# Mutating a minibinder against Immunity protein 42 from Snodgrassella

Target sequence: MIFGDPYFFCISFDVAYPSENLTDSNIELGIFNFIIEDVFFPGKGGNWTLSMTISHLKEAVDEIESCPEIQESVINSPTFCENLSHSLQFLLETDPRDYELKDVEKLGVNLTPLEFGDCGYYIFYARSKKQEYIFYSYNAGLNFLKKELPLNCVKNVISSIEFNKTEH

Starting binder: SSNELKIERFAFELLKYVKRQVKKILEDGKVTEEKLEEIEFPKDEFKFVLRKFLKRRGIGDDSEIFKENIKKMRNIVKELLQ

This is the structural model for those sequences.
Amino acid sequence: MIFGDPYFFCISFDVAYPSENLTDSNIELGIFNFIIEDVFFPGKGGNWTLSMTISHLKEAVDEIESCPEIQESVINSPTFCENLSHSLQFLLETDPRDYELKDVEKLGVNLTPLEFGDCGYYIFYARSKKQEYIFYSYNAGLNFLKKELPLNCVKNVISSIEFNKTEH
Amino acid sequence: SSNELKIERFAFELLKYVKRQVKKILEDGKVTEEKLEEIEFPKDEFKFVLRKFLKRRGIGDDSEIFKENIKKMRNIVKELLQ
């Protein structure tokens, strides 16, 4: 199943292990990718928990809608990806009980499903006045790659996802 | 130690996700007795995800880490049903 425009930005997923093949029942595992122009992200793995992955993304829509604009000179700076990496590394090395009580500077919106982060795959959203940006990492947030997208692209694609019509 | 922090982070984020899902069910306003029973137990999905994560690290579901986090999931549900 594909949601969005495969030439610019879409989300693709398919069930690889239907619930009847699992001892714990009612759990569907499968392939999930962000498709960003010619990039499949993560482009690996076939046992993602699809309902949880999609639920996490749909929850991020509100954060996308309310996230602050970043100045063009800042988000296009050669240091922005490094700052994003340092921000993520600080979070990953901090006791989670401590970072909820502390005022931590947030760079963009974290789109990373929980299981992706466990495998070292991270994906973030940010925007300026003119564009949306996707930053993604295959190596635990040590290096981020960047893609530029039109405004309102990411939230519209996430909002369009339909998975298991029985969830209504 | 690094592995321990990864386990604590994953479990913490999973428990937050559980809490959000239970809150969504309760906010629906159409809670039946059958739905209440489903809410009072960790969904098979949450238990499966935790088991999968721990198994990758050689930790079985007879471990204290698994049992403690399942108990925490149940306690979150009980607290929200009050």

All structures and binding effects described here are model predictions, and none is an experimental finding.

1. Relative to the starting design, E8Y, F10M, E13T and F53L made the predicted interaction much weaker. Originally, binder F10 lay against target L114 and D118, F53 against target D118, and E13 hydrogen-bonded to target Y99, while E8 sat near the like-charged target D95. Removing aromatic packing may have hurt, but the mutant could not be placed reliably on the target, so the cause stayed unclear. The starting design remained the incumbent, the best so far.

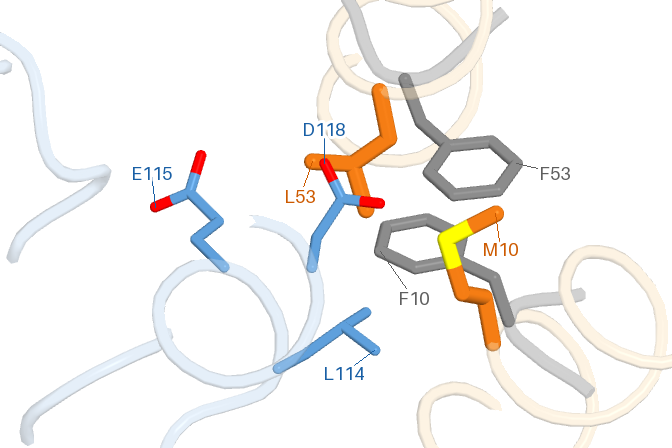
F53L and F10M near target L114, E115 and D118, with old side chains gray, new ones orange and target residues blue. The close-ups each come from a single predicted structure, whose polar contacts are dashed; the text goes by what most predictions agree on, which may be fewer bonds.

2. Against the incumbent, the E45W, K52S mutant lost heavily on predicted affinity. Binder E45 had hydrogen-bonded to target S51 and the backbone of target M52. Binder K52 had hydrogen-bonded to target T49 and the N47 backbone, and formed a salt bridge with target E115. Bulky tryptophan and short serine would struggle to reproduce these bonds, although no trustworthy complex emerged to show what they did.

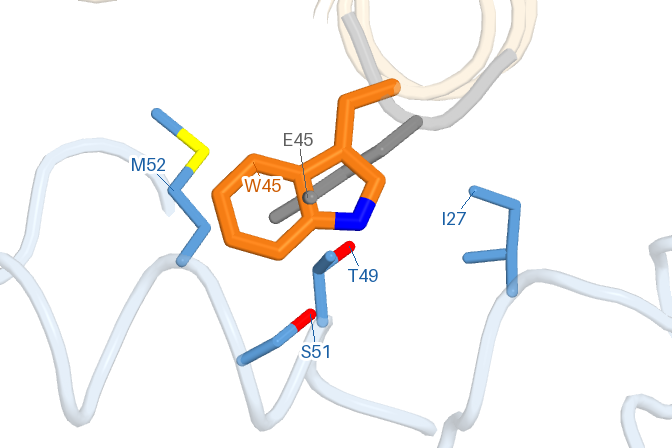
E45W beside target I27, T49, S51 and M52.

3. With E8H, L14F, K52R and F53E, predicted binding went down. Binder F14 kept leucine's packing partners, H8 only grazed target P96, and R52 retained the salt bridge to target E115 but not the hydrogen bond to target T49. The likeliest liability was binder E53, which put a negative charge beside target E115 and D118, where phenylalanine had been neutral.

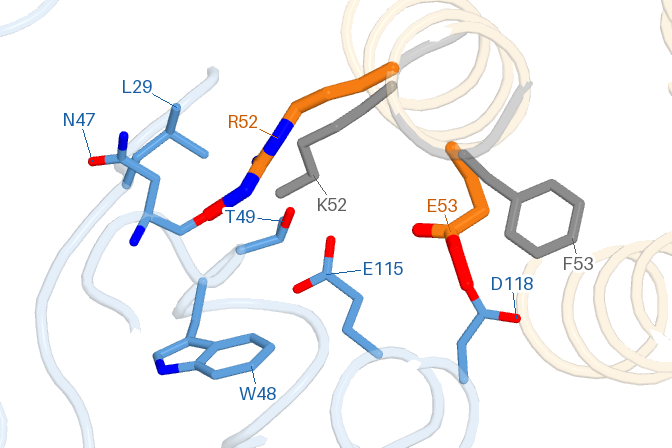
K52R and F53E with target N47, T49, E115 and D118.

4. The E8R, E40K mutant brought a large gain in predicted affinity. On the binder's first helix, R8 replaced a repulsion from target D95 with a salt bridge, despite lying near target R97. On the second helix, K40 only brushed target S25, while binder F41 and D44 gained packing on that same loop residue. Binder E13 lost its hydrogen bond to target Y99. The charge reversal at position 8 offered the clearest explanation, though it was not tested alone. Both mutations were carried forward in a new incumbent.

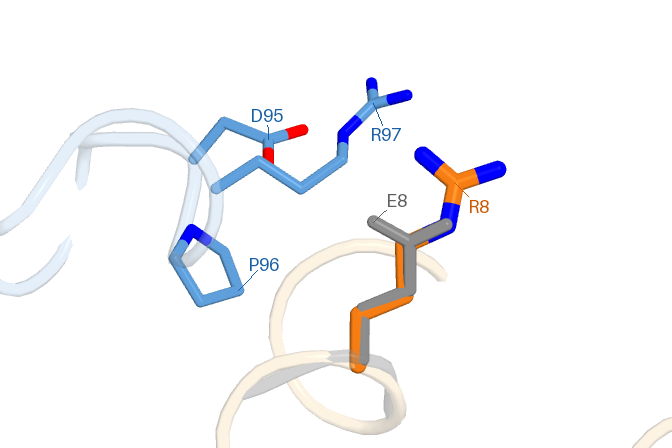
E8R beside target D95, P96 and R97.

5. Relative to this incumbent, R8K, R20K, Q21K and R57Q left the predicted interaction neither stronger nor weaker. Binder K8 and K20 preserved the salt bridges to target D95 and E59, suggesting that either positive side chain could serve. Binder position 21 switched its hydrogen bond from target E59 to S55, and Q57 gave up a salt bridge to target D118. New contacts from binder K6 to that aspartate may have compensated. The mutations were not kept.

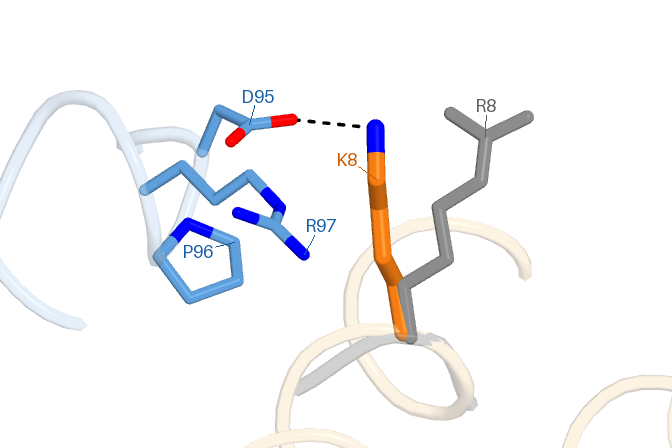
R8K beside target D95, P96 and R97.

6. The P42V, F48L, F53M, E68D mutant beat the incumbent on predicted affinity. Binder L48 still rested on target I27 but no longer on L29, and M53 made only marginal contact with target D118, where phenylalanine had packed. Binder positions 42 and 68 had no lasting target contact before or after. Binder L14 and E45 gained packing on target M52 and I27, respectively, but other contacts were lost, so the interface did not readily explain the gain. Replacing proline might have favored the second helix. All four mutations entered the new incumbent.

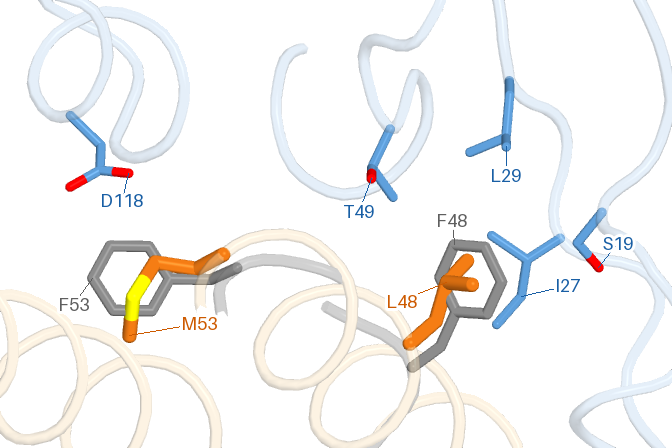
F48L and F53M with target I27, L29 and D118.

7. With K16E and D44G, predicted binding stayed put. Binder K16 had only skimmed target Y99, so little was at stake there. Binder D44 had packed on target T23 and S25 and hydrogen-bonded to the side chain and backbone of S25, whereas glycine merely grazed target I27. Those loop bonds apparently added little, perhaps because water could satisfy the same groups. The incumbent stood.

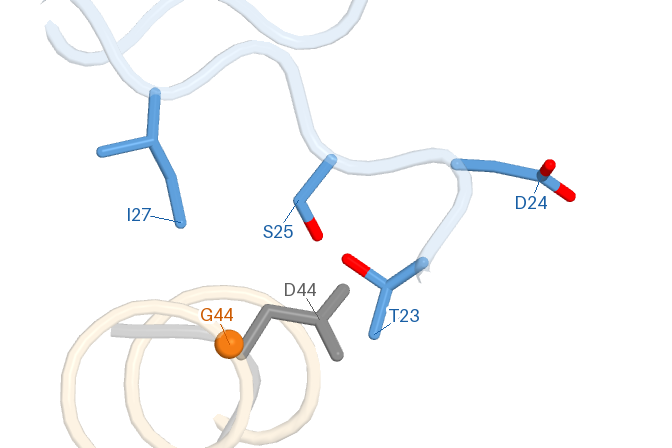
D44G beside target T23, D24, S25 and I27.

8. The F12Q, L14G, R51Q, K52G mutant showed a loss of predicted affinity. Binder Q12 still lay against target P96, but G14 surrendered most of leucine's contact with target M52 and L114, and Q51 left target L22. Binder G52 lost the lysine's whole network with target N47, T49 and E115. That was a plausible main cause, although the accompanying mutations prevented a firm assignment.

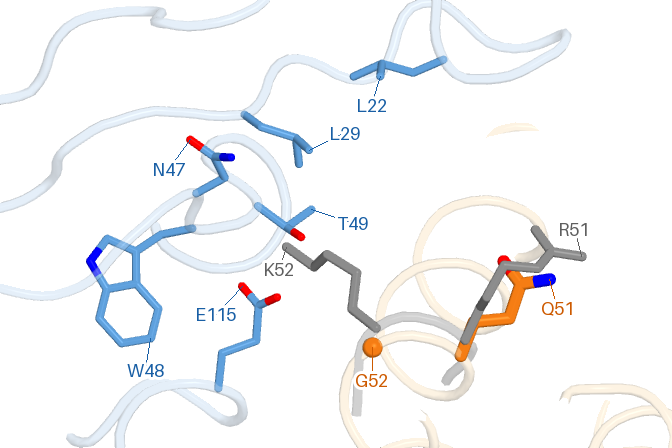
K52G and R51Q with target L22, N47, T49 and E115.

9. D44A and R51K made the predicted interaction no stronger and no weaker than the incumbent's. Binder A44 could not hydrogen-bond to target S25, and K51 did not maintain arginine's contact with target L22. Binder R9 and R56 picked up packing on target P96 and C119, respectively. The result again suggested that the contacts with this target loop were dispensable, and neither mutation was adopted.

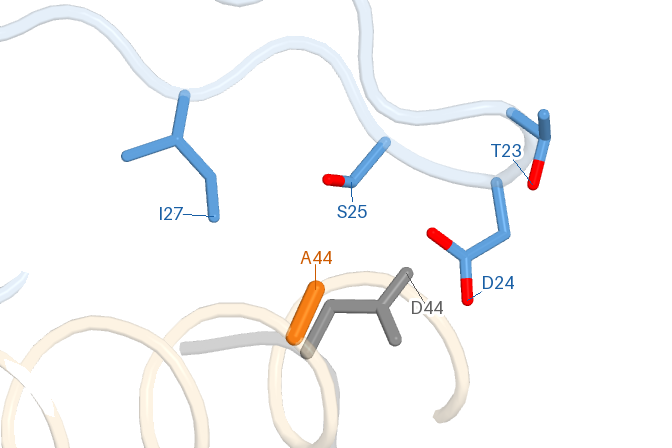
D44A beside target T23, D24, S25 and I27.

10. Against the incumbent, the Y17E, R20S, L48M, V49I mutant lost on predicted affinity. Binder M48 reached more of the target, adding S19, L29 and T49, and I49 kept valine's partners. Binder E17 still touched target M52 and gained a hydrogen bond to target H56. However, S20 reduced the salt bridge with target E59 to a hydrogen bond, and binder Q21 lost its bond to that glutamate. Removing a positive charge and adding a negative one near this acidic site probably outweighed the extra packing.

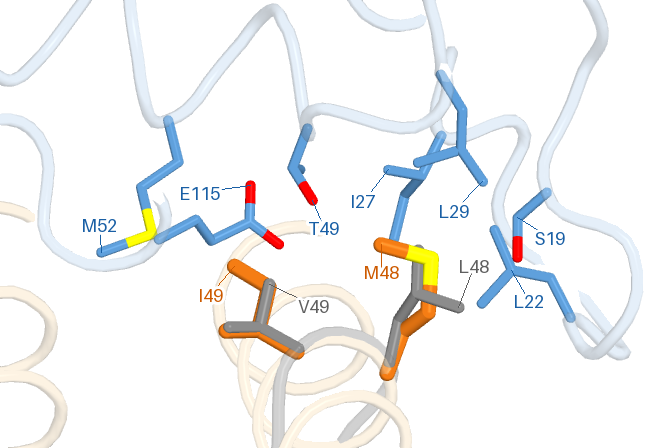
L48M and V49I with target S19, I27, L29, T49, M52 and E115.

11. With E13L, L14G, D44G and R51A, predicted binding held level. Binder L13 packed on target L114 as glutamate had, while G14, G44 and A51 shed most or all of the earlier contacts at those positions. Tolerance of L14G here strengthened the suspicion that K52G had driven the loss in mutant 8, though L13 might have offset the missing leucine. The incumbent was retained.

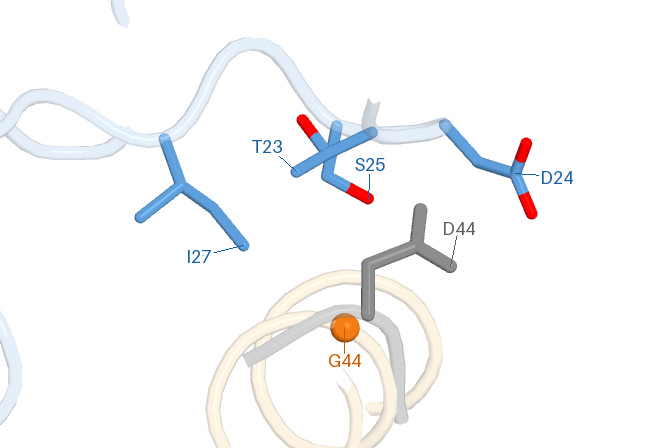
D44G with target T23, D24, S25 and I27.

12. The F10H, D44L, V49N, R56H mutant came out with lower predicted affinity. Binder H10 gained a hydrogen bond to target D118, N49 gained bonds to target T49 and E115, and L44 traded the bonds to target S25 for packing on I27. Meanwhile, binder H56 lost arginine's salt bridge to target D118, and binder K52 lost its bond to target T49. Polar groups must shed water to enter an interface, so the new bonds may not have repaid the lost charge pairing and nonpolar surface.

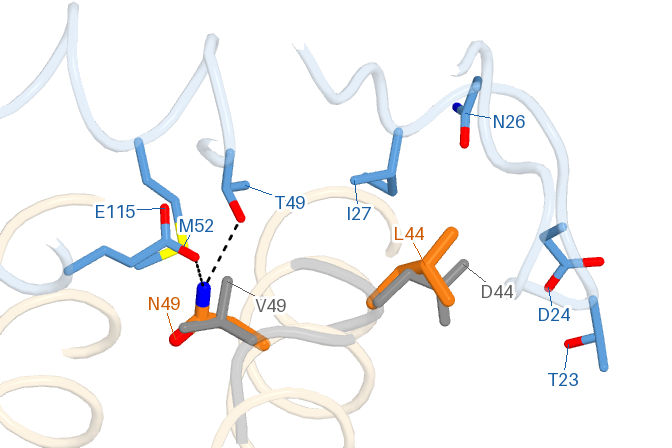
D44L and V49N with target T23, I27, T49, M52 and E115.

13. Relative to the incumbent, K43E, D44S, K55A and K71Q left the strength of the predicted interaction about the same. Binder positions 43, 55 and 71 had no persistent target contacts in either design, which probably explained their tolerance of charge changes. Binder S44 made only glancing contact with target S25 and I27, in keeping with the other small replacements for that aspartate. Nothing was carried forward.

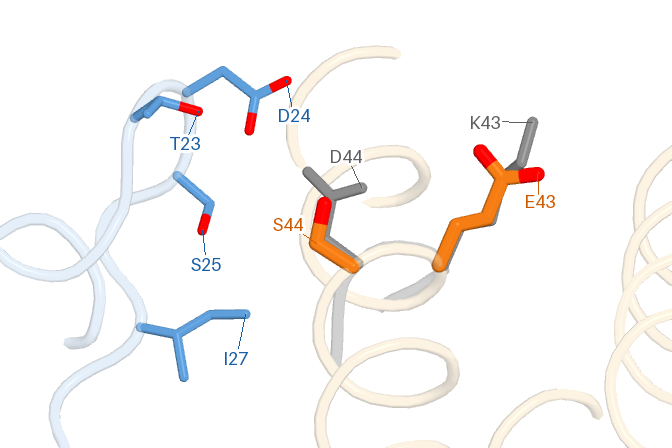
D44S and K43E near target T23, D24, S25 and I27.

14. The F10Y, E45Q, L48Y, R51E mutant fell far behind the incumbent on predicted affinity. Binder Y10 kept target L114 and D118 but lost E115, Y48 reached target L29, and E51 left target L22. Binder Q45 still hydrogen-bonded to target S51 but no longer to the M52 backbone, and binder K52 lost its bond to target T49. Disruption of this polar cluster may have been costly, as may a new negative charge facing an acidic target.

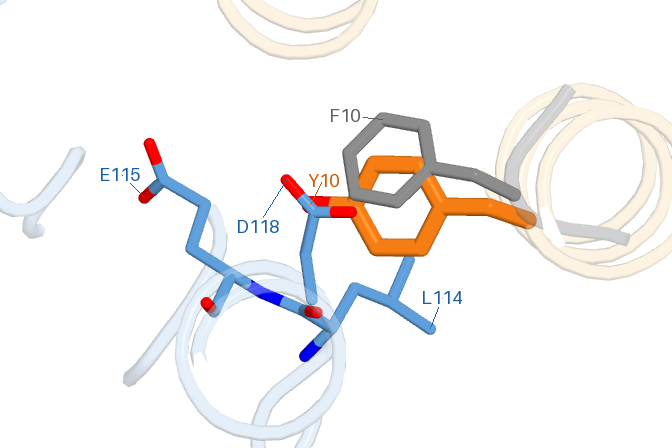
F10Y beside target L114, E115 and D118.

15. With R9K, Y17Q, E45D and R56N, predicted binding dropped sharply. Binder K9 preserved the hydrogen bonds to the backbone of target L91 and T94, and Q17 still touched target M52, though without an aromatic ring. The shorter binder D45 reached target S51 but lost the M52 backbone bond, while N56 lost the salt bridge to target D118. Both losses had appeared in earlier unfavorable mutants, making them the leading suspects.

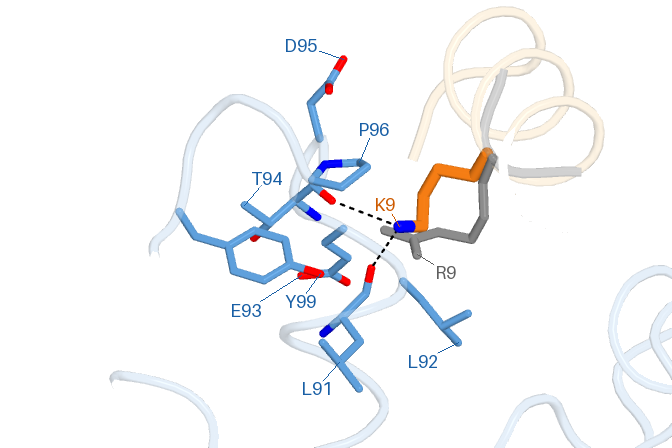
R9K beside target L91, L92, T94 and P96.

16. The F12Y, L14A, V49A, R51A mutant reached parity in predicted affinity. Binder Y12 kept target P96 and added Y99. The alanines thinned the packing: A14 only brushed target L114, A49 retained just target M52, and A51 scarcely reached target L22. These positions seemed to accept smaller side chains, perhaps helped by the tyrosine's added contact. The incumbent stayed.

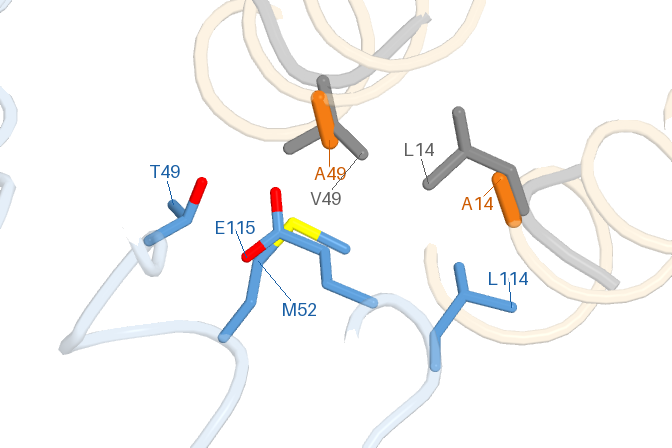
V49A and L14A with target T49, M52, L114 and E115.

17. Relative to the incumbent, F10W, L14F, D44N and E45S weakened the predicted interaction. Binder W10 spread onto target G117 and Y122, F14 kept target L114 but lost M52, and N44 still hydrogen-bonded to target S25. Binder S45 lost the glutamate's bonds to target S51 and M52. That loss fit the pattern of earlier mutations at position 45, though the larger rings may also have fitted poorly.

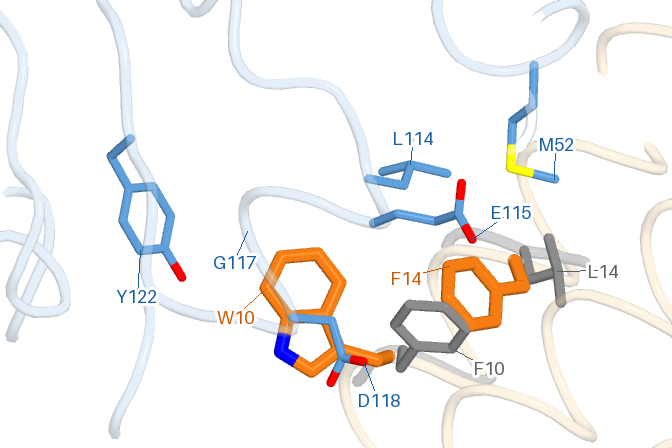
F10W and L14F with target M52, L114, G117, D118 and Y122.

The best design overall was mutant 6, which carried E8R, E40K, P42V, F48L, F53M and E68D. It was predicted to bind far better than the starting design, with a confidently modelled interface in which binder K40 also formed a salt bridge with target D24.

Final binder: SSNELKIRRFAFELLKYVKRQVKKILEDGKVTEEKLEEIKFVKDEFKLVLRKMLKRRGIGDDSEIFKDNIKKMRNIVKELLQ

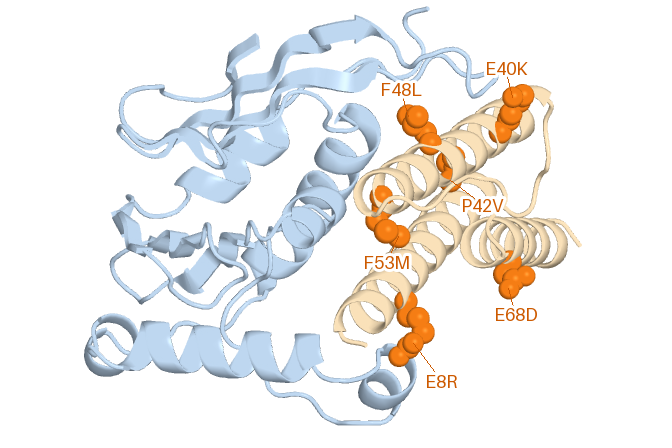
The final complex, with the target pale blue, the binder pale orange and the side chains that differ from the start as orange spheres.

Taken together, the predictions favored positive binder side chains facing the target's acidic residues: arginine or lysine at 8 for D95 and at 20 for E59, lysine at 52 for E115, and arginine at 56 for D118. They also favored glutamate at binder position 45, long enough to bond to both target S51 and the M52 backbone. Binder F10 on target L114 and Y17 on target M52 supplied aromatic packing, while R9 held the backbone of target L91 and T94. Every mutant that altered binder position 9, 10, 17, 45, 52 or 56 fared worse, although mutations always came in groups, so each assignment remained an inference.

Binder positions 14, 44, 49 and 51 accepted small side chains, and the best design used leucine at 48 and methionine at 53 in place of phenylalanines. The predictions argued against placing negative charge near target E59, D95, E115 or D118, and against trading the salt bridges at 20, 52 and 56 or the bonds of E45 for larger rings or new hydrogen bonds elsewhere.